# Substitutions in a nanobody directed at bacterial GroEL

The site on the bacterial chaperone GroEL posed a mixed chemical problem: a largely helical surface on which charged glutamates lay beside tyrosine, proline and histidine rings. Covering it meant compensating polar groups for the water they lost. All structures and binding effects described here were computed and would need confirmation by experiment.

Target sequence: MQAARQLRFENLTEIQARTEEIKYYLAEAIKAEKTGKKVEMKKTEEYVIPKELEAKFEEMPQLESSFYKLTPGRQHQYIYHIGQAKRSETRQKRVEKYINQILEGKGMHDK

Starting nanobody: EVQLVESGGGLVQAGGSLRLSCVASGITIAGRPMAWYRQPPGNERDWVATIRGSRTFYADSVKGRFTVSRDNAKNTLYLQMNSLEPEDTATYYCWDRAGRIWGQGTLVTVSS

Predicted starting complex, target first:
């Protein structure tokens, strides 16, 4: 018990130093994964802005400005979800559903 | 293979100007939404500017000082940065939204 607590306490500095090293390696791995992931995603998914969202951007320029302020990941979530719908009517309803969240700078799953 | 290569970064004094370039290969940038992002030291990437068609959009912190543009003949995206402040110090990245591709970045350091 005491030895285990001592090891945790004594390892805190090593854990913090290792944490910074891990963050560095994770950032490098994310860069490499983005390169490979971008190539795969280009072949398998459409990442262009759906026409229905573009139409809303033309109607509401503030919405487009707010959309670009979102992180790239949050922008992707909206584009992917809206674009998954086969029917234009459904895509329009999804755009309408998320107008206020986008204006508030929120991702799809934020409350 | 799609590549975005940024250049034009460097050390500049506050109040100065720089023009960044992002040369694209493997895609044609005409008509595509293209953007600039920046990552200050020790911080997350922040949106700077976007160009879509003839429209341009800017983060509040750079409005009136930065201008995004492109030269389709050279397949190059530009960021003209004027009235630079120390807070503009960051690595600047070019971003292709449709392809979800980042450039390698170019470092801008603004000294007081």
């Amino acid at each position: 018990m005491q030895a285990a607590r001592q090891l945790r306490f004594e390892n805190l500095t090593e854990i913090q130093a290792r944490t910074e090293e891990i963050k560095y390696y994770l950032a490098e791995a994310i860069k490499a994964e983005k390169t490979g992931k971008k190539v795969e995603m280009k072949k398998t998914e459409e990442y262009v802005i759906p026409k229905e969202l573009e139409a809303k951007f033309e109607e509401m320029p503030q919405l487009e400005s707010s959309f670009y302020k979102l992180t790239p990941g949050r922008q992707h979530q909206y584009i992917y979800h809206i674009g998954q719908a086969k029917r234009s009517e459904t895509r329009q309803k999804r755009v309408e559903k998320y107008i206020n969240q986008i204006l508030e700078g929120k991702g799809m799953h934020d409350k | 293979e799609v590549q975005l290569v940024e250049s034009g970064g460097g050390l500049v004094q506050a109040g100065g100007s720089l023009r960044l370039s992002c040369v694209a290969s493997g895609i044609t940038i005409a008509g595509r939404p293209m953007a600039w992002y920046r990552q200050p030291p020790g911080n997350e990437r922040d949106w700077v500017a976007t160009i879509r068609g003839s429209r341009t959009f800017y983060a509040d912190s750079v409005k009136g000082r930065f201008t995004v543009s492109r030269d389709n003949a050279k397949n190059t995206l530009y960021l003209q940065m004027n009235s630079l402040e120390p807070e503009d110090t960051a690595t600047y990245y070019c971003w292709d939204r449709a392809g979800r591709i980042w450039g390698q970045g170019t470092l801008v350091t603004v000294s007081s």

Residues were numbered sequentially along each chain, without an antibody scheme. Initially, the binder's CDR2 loop faced target Glu58, Glu64, Ser65 and Tyr68, while CDR3 reached target Tyr47, Pro72, Gln75, His76 and Ile79. The framework rested on target Tyr68, Lys69 and Pro72. Each trial modified the parent sequence, the best design up to that point, and only improvements were carried forward.

## Proline in place of Ile27, serine in place of Phe57

Binder Ile27 in CDR1 had no stable contact, whereas Phe57 in CDR2 lay against target Glu64, Ser65 and Tyr68. The substitutions sharply reduced predicted binding. No reliable binding mode emerged. Losing the aromatic ring was a plausible cause, although the proline's effect was not separated.

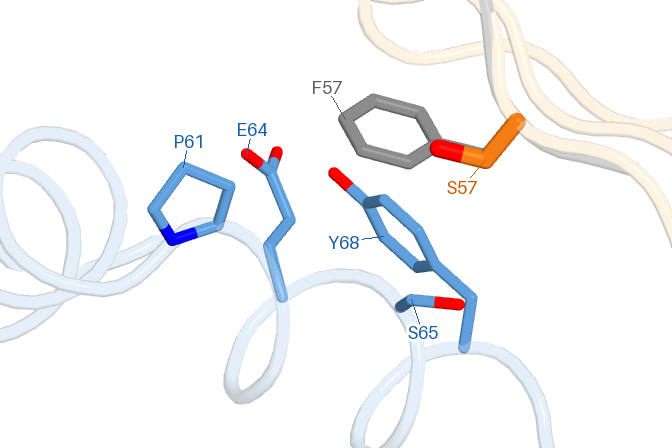
Serine in place of Phe57 on the parent's pose, with the old side chain gray, the new one orange, and target Glu64, Ser65 and Tyr68 blue. These views use one predicted model apiece and draw its polar contacts as dashes; a bond that most other predictions lack is treated as absent in the text.

## Histidine in place of Arg97, glycine in place of Ala98

In CDR3, Arg97 hydrogen-bonded to target Gln75 and touched Ile79, while binder Ala98 grazed target Tyr47 and Val48. Introducing the pair increased predicted affinity, and both were kept.

In a shifted pose, His97 lay against target Tyr47 and Pro72 and hydrogen-bonded to His76 through backbone and side chain. Binder Gly98 only brushed target Lys43 and Thr44. Elsewhere, binder Pro33, Tyr37 and Trp47 gained contacts, while Arg52 and Arg55 lost salt bridges. The more compact loop may have seated better, but neither substitution could be credited alone.

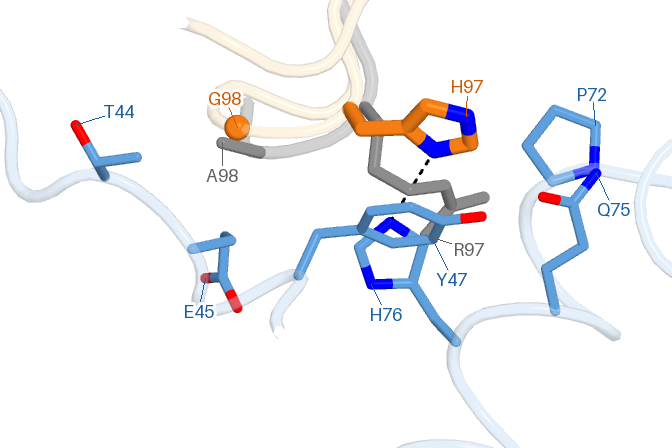
Histidine in place of Arg97 and glycine in place of Ala98, with target Tyr47, Pro72, Gln75 and His76.

## Lysine in place of Arg32, threonine in place of Arg55

Arg32 in CDR1 hydrogen-bonded to target Thr44, and Arg55 in CDR2 formed a salt bridge with target Glu54. The variant's modelled binding was judged far worse. Lys32 scarcely reached target Glu46, and Thr55 had no steady partner. Removing a positive charge near the glutamates may have outweighed the bonds gained elsewhere.

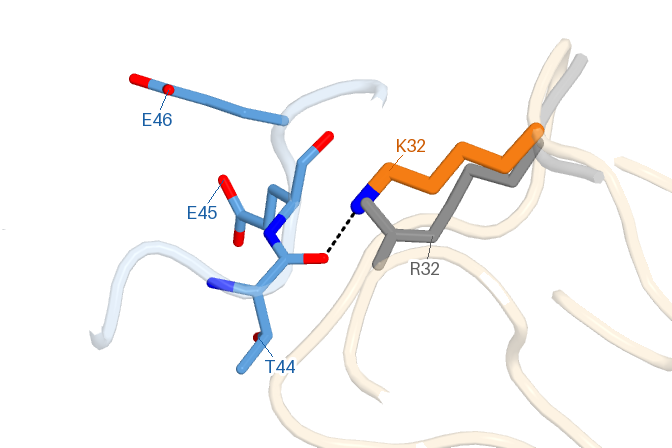
Lysine in place of Arg32, with target Thr44, Glu45 and Glu46.

## Serine in place of Gly99

Gly99 in CDR3 made no lasting target contact. For predicted binding, serine was beneficial, and it entered the parent sequence. It made no lasting contact either, but the pose changed and binder Arg52 regained its salt bridge with target Glu64. This suggested an indirect effect through loop conformation.

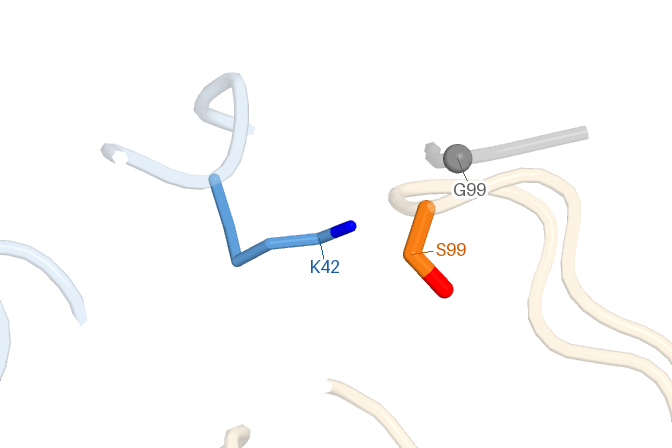
Serine in place of Gly99, with target Lys42.

## Asparagine in place of Gly31

Gly31 in CDR1 had no regular partner on the target. When asparagine was introduced, predicted binding stayed about level, and glycine was retained. Although the pose moved, the added amide also lacked a partner, which probably explained the tolerance.

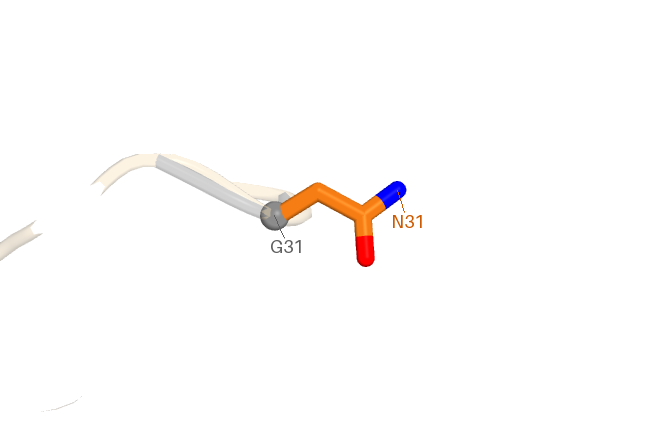
Asparagine in place of Gly31, with no target residue close enough to draw.

## Histidine in place of Ser54

Ser54 in CDR2 did not consistently touch the target. The histidine variant was expected to bind about as tightly as the parent sequence and was not adopted. The binder shifted, but the ring remained unengaged and apparently added little.

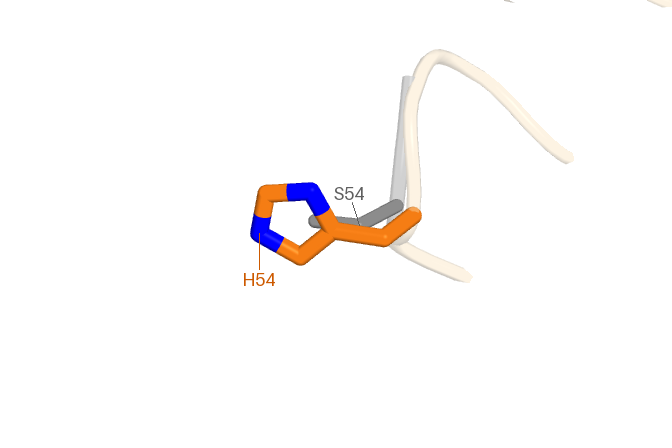
Histidine in place of Ser54, with no target residue in drawing range.

## Proline in place of Ala30, lysine in place of Arg32

Neither CDR1 residue had a stable target contact at this stage. The pair greatly weakened predicted binding. Pro30 remained unengaged, while Lys32 rested on target Tyr47 and hydrogen-bonded to its backbone. Binder His97, however, lost its backbone bond to target His76, so a change in CDR1 may have unseated CDR3.

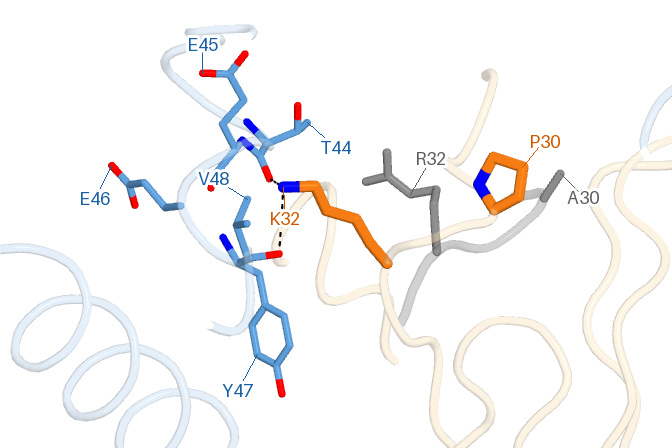
Proline in place of Ala30 and lysine in place of Arg32, with target Thr44 through Val48.

## Methionine in place of Thr50, lysine in place of Arg52

In CDR2, Thr50 lay against target Tyr68. Binder Arg52 formed salt bridges with target Glu54 and Glu64, hydrogen-bonded to Tyr68 and touched Ile49. Introducing both substitutions decreased computed affinity severely, leaving no dependable pose. Methionine may have crowded the tyrosine, and lysine, though still positive, lacked arginine's broad hydrogen-bonding group.

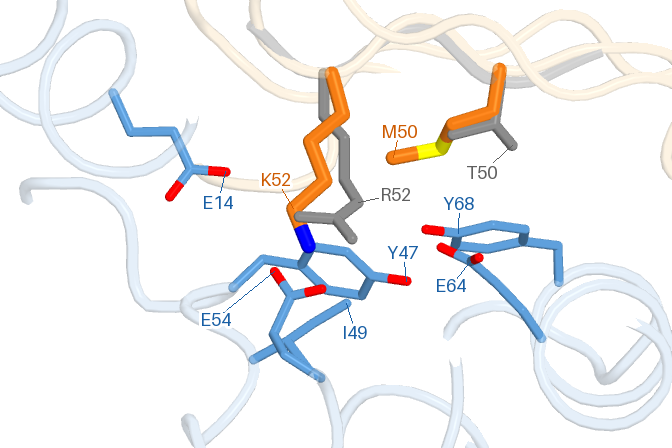
Methionine in place of Thr50 and lysine in place of Arg52 on the parent's pose, with target Ile49, Glu54, Glu64 and Tyr68.

## Tyrosine in place of Gly26, glutamine in place of Arg52

Gly26 in CDR1 had no steady contact, while binder Arg52 held the network just described. Predicted binding was judged much poorer. Tyr26 skimmed target Tyr25, Glu28, Lys37 and Val39, and binder Gln52 only brushed target Tyr47, Ile49 and Tyr68. Neutral glutamine could not form salt bridges, which probably contributed.

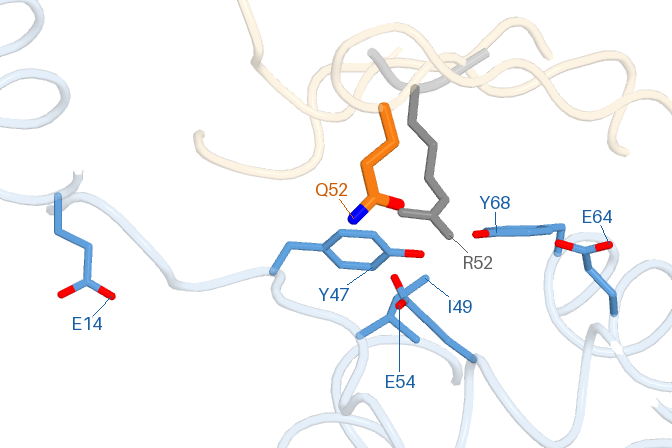
Glutamine in place of Arg52, with target Tyr47, Ile49, Glu54, Glu64 and Tyr68.

## Serine in place of Arg52

This trial changed only binder Arg52, the partner of target Ile49, Glu54, Glu64 and Tyr68. For modelled binding, serine was highly detrimental. It kept just a marginal contact with target Tyr68, and binder Pro33, Tyr37 and His97 also lost contacts as the pose shifted. The position appeared to need arginine's reach and charge.

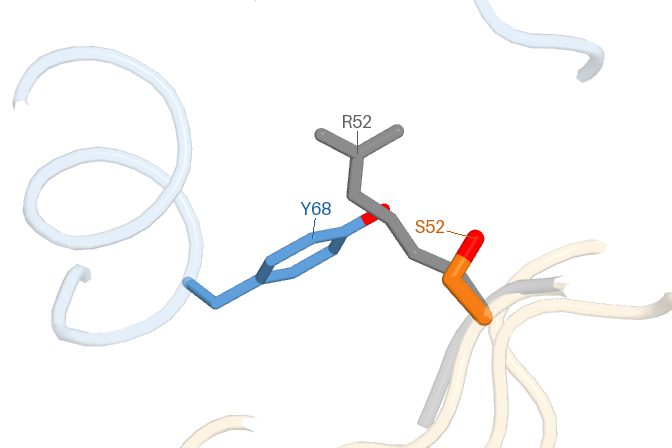
Serine in place of Arg52, with target Tyr68.

## Glycine in place of Arg100

Arg100 in CDR3 lay against target His76 and hydrogen-bonded to it. With glycine there, predicted binding went up, and the substitution was carried forward.

Gly100 hardly touched the histidine, and some contacts elsewhere were lost. In the new pose, however, binder Arg32 formed a salt bridge with target Glu46, and binder Arg52 and Arg55 both paired with target Glu58. Removing a bulky side chain may have let the remaining arginines align better with the acidic surface.

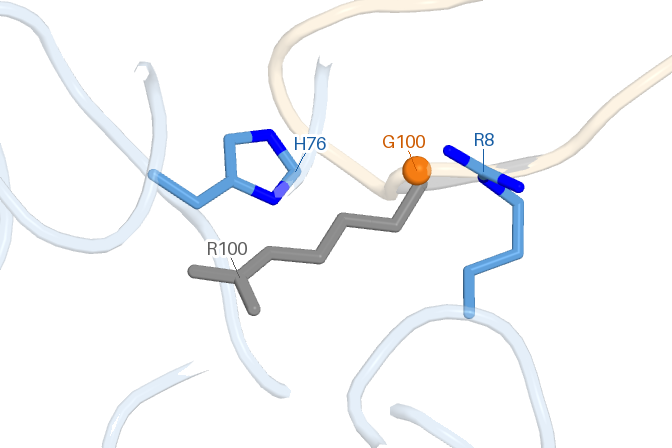
Glycine in place of Arg100, with target Arg8 and His76.

## Isoleucine in place of Gly100

Binder Gly100 only grazed target His76. The isoleucine variant was predicted to be a far looser binder than the parent sequence. Ile100 settled against target Tyr25, and binder Arg32 lost its salt bridge with target Glu46. Restored bulk probably displaced the loop, consistent with the preceding trial.

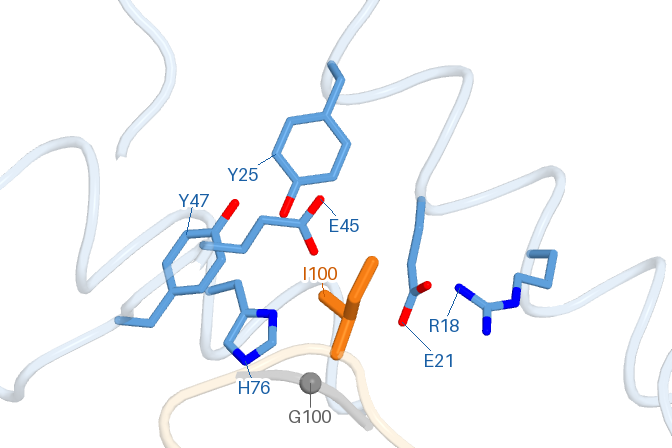
Isoleucine in place of Gly100, with target Tyr25, Tyr47 and His76.

## Isoleucine in place of Thr50

Binder Thr50 rested on target Tyr68. Isoleucine cut predicted binding steeply, and the complex could not be modelled with confidence. Both side chains were beta-branched, so the extra volume or missing hydroxyl was the likely cause.

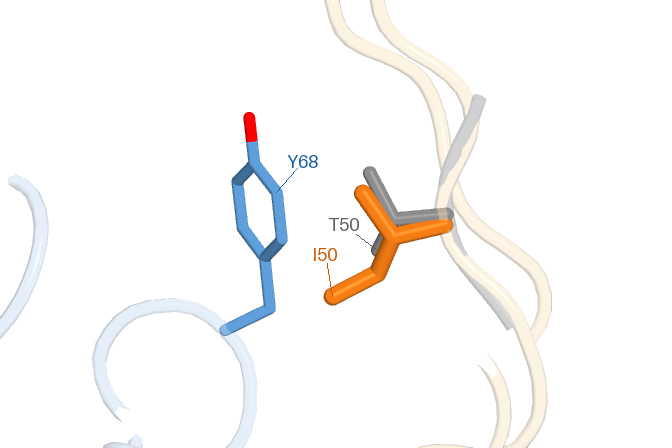
Isoleucine in place of Thr50 on the parent's pose, with target Tyr68.

## Glycine in place of Pro33

Pro33 in CDR1 made only glancing contact with target Ile49. Introducing glycine lowered expected affinity greatly. Gly33 had no stable contact, and the repositioned binder lost the salt bridges from its Arg52 and Arg55 to target Glu58, and from Arg52 to target Glu64. Proline's rigidity may have supported that geometry.

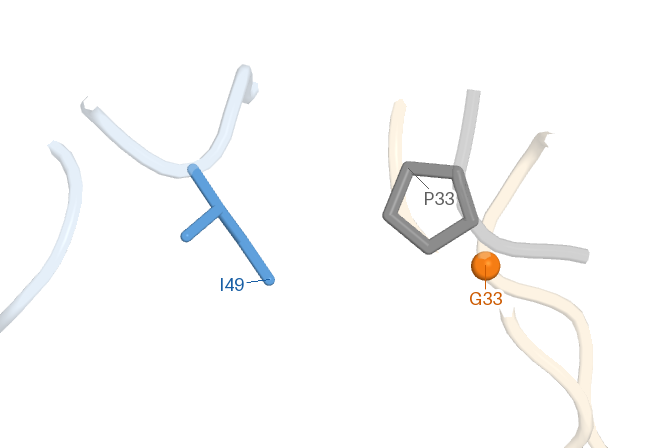
Glycine in place of Pro33, with target Ile49.

## Tyrosine in place of Arg55

Binder Arg55 lay along target Glu58 and formed a salt bridge with it. The tyrosine variant's computed binding was judged far worse, and no trustworthy pose was found. As with threonine earlier, an uncharged side chain presumably suited the acidic surroundings poorly.

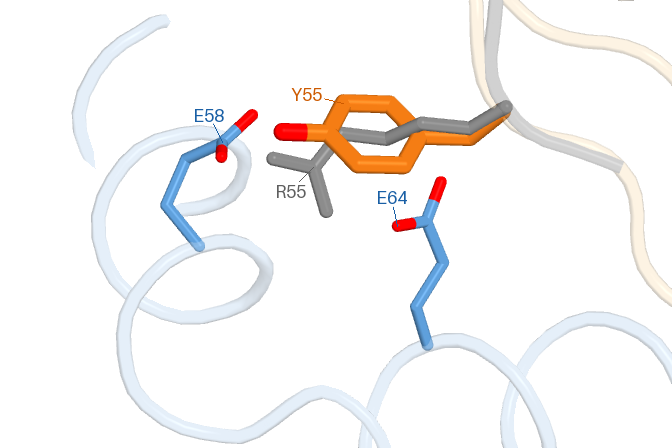
Tyrosine in place of Arg55 on the parent's pose, with target Glu58 and Glu64.

## Asparagine in place of Arg32

Binder Arg32 was paired with target Glu46. For predicted binding, asparagine was strongly detrimental. It barely reached target Lys43, and binder Gly98 lost its backbone hydrogen bond with target Tyr47. A new bond from binder Gly26 to target Tyr24 apparently could not offset this and the missing salt bridge.

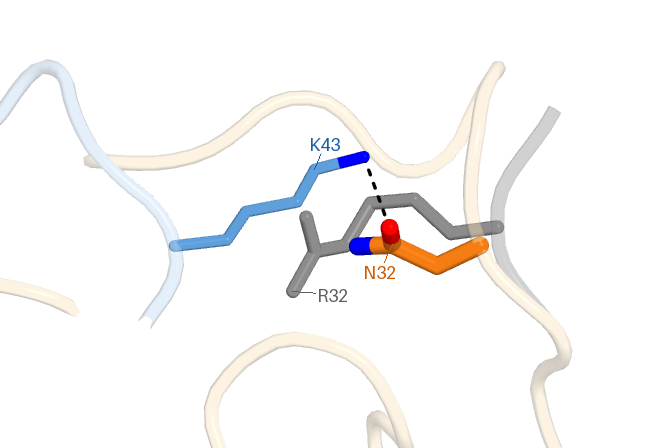
Asparagine in place of Arg32, with target Lys43.

## Phenylalanine in place of Thr50, tyrosine in place of Phe57

Both binder residues touched target Tyr68, and Phe57 also covered target Glu64 and Ser65. With both replaced, predicted binding fell sharply. No convincing pose remained. Crowding at position 50 would fit the methionine and isoleucine results, although the added hydroxyl at position 57 was never tested alone.

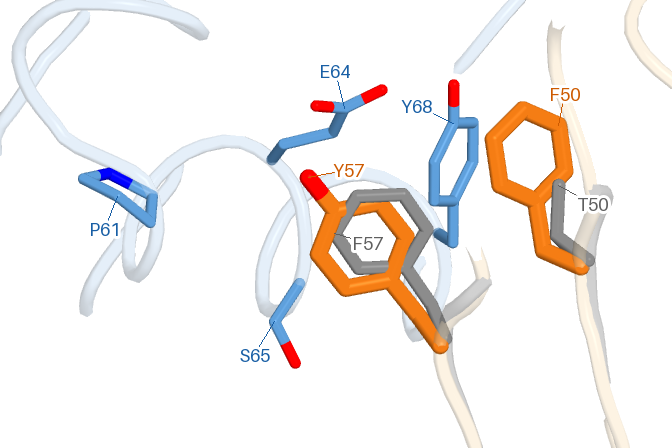
Phenylalanine in place of Thr50 and tyrosine in place of Phe57 on the parent's pose, with target Glu64, Ser65 and Tyr68.

## The final design and the site's preferences

The best design carried His97, Gly98, Ser99 and Gly100. It was predicted to bind far better than the starting nanobody, with a confidently modelled interface.

Final sequence: EVQLVESGGGLVQAGGSLRLSCVASGITIAGRPMAWYRQPPGNERDWVATIRGSRTFYADSVKGRFTVSRDNAKNTLYLQMNSLEPEDTATYYCWDHGSGIWGQGTLVTVSS

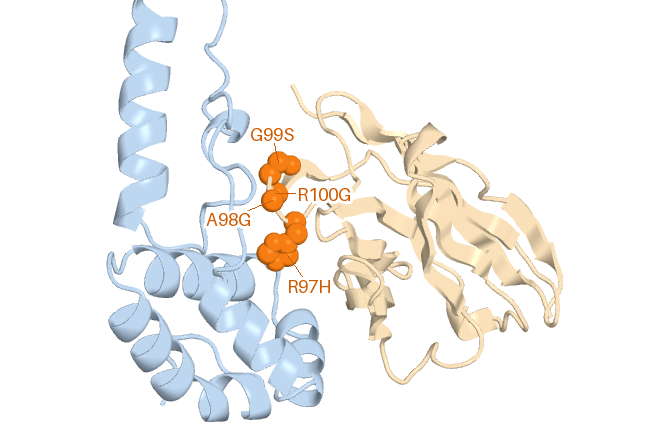
The final complex, with the target pale blue, the binder pale orange and side chains that differ from the start as orange spheres.

The predictions favored long, positive side chains opposite the target's glutamates: binder Arg32 at Glu46, Arg55 at Glu58, and Arg52 among Glu54, Glu58 and Glu64. Mostly aromatic packing accompanied these, with binder Trp47, Phe57 and the small Thr50 on target Tyr68, and binder Tyr37, Trp95 and Trp102 on target Pro72. In CDR3 they favored His97, hydrogen-bonded to target Gln75 and His76, followed by small residues, with Gly98 bonded to the backbone of target Tyr47. They argued against replacing those arginines, enlarging binder positions 50 or 100, or exchanging Pro33 for flexible glycine.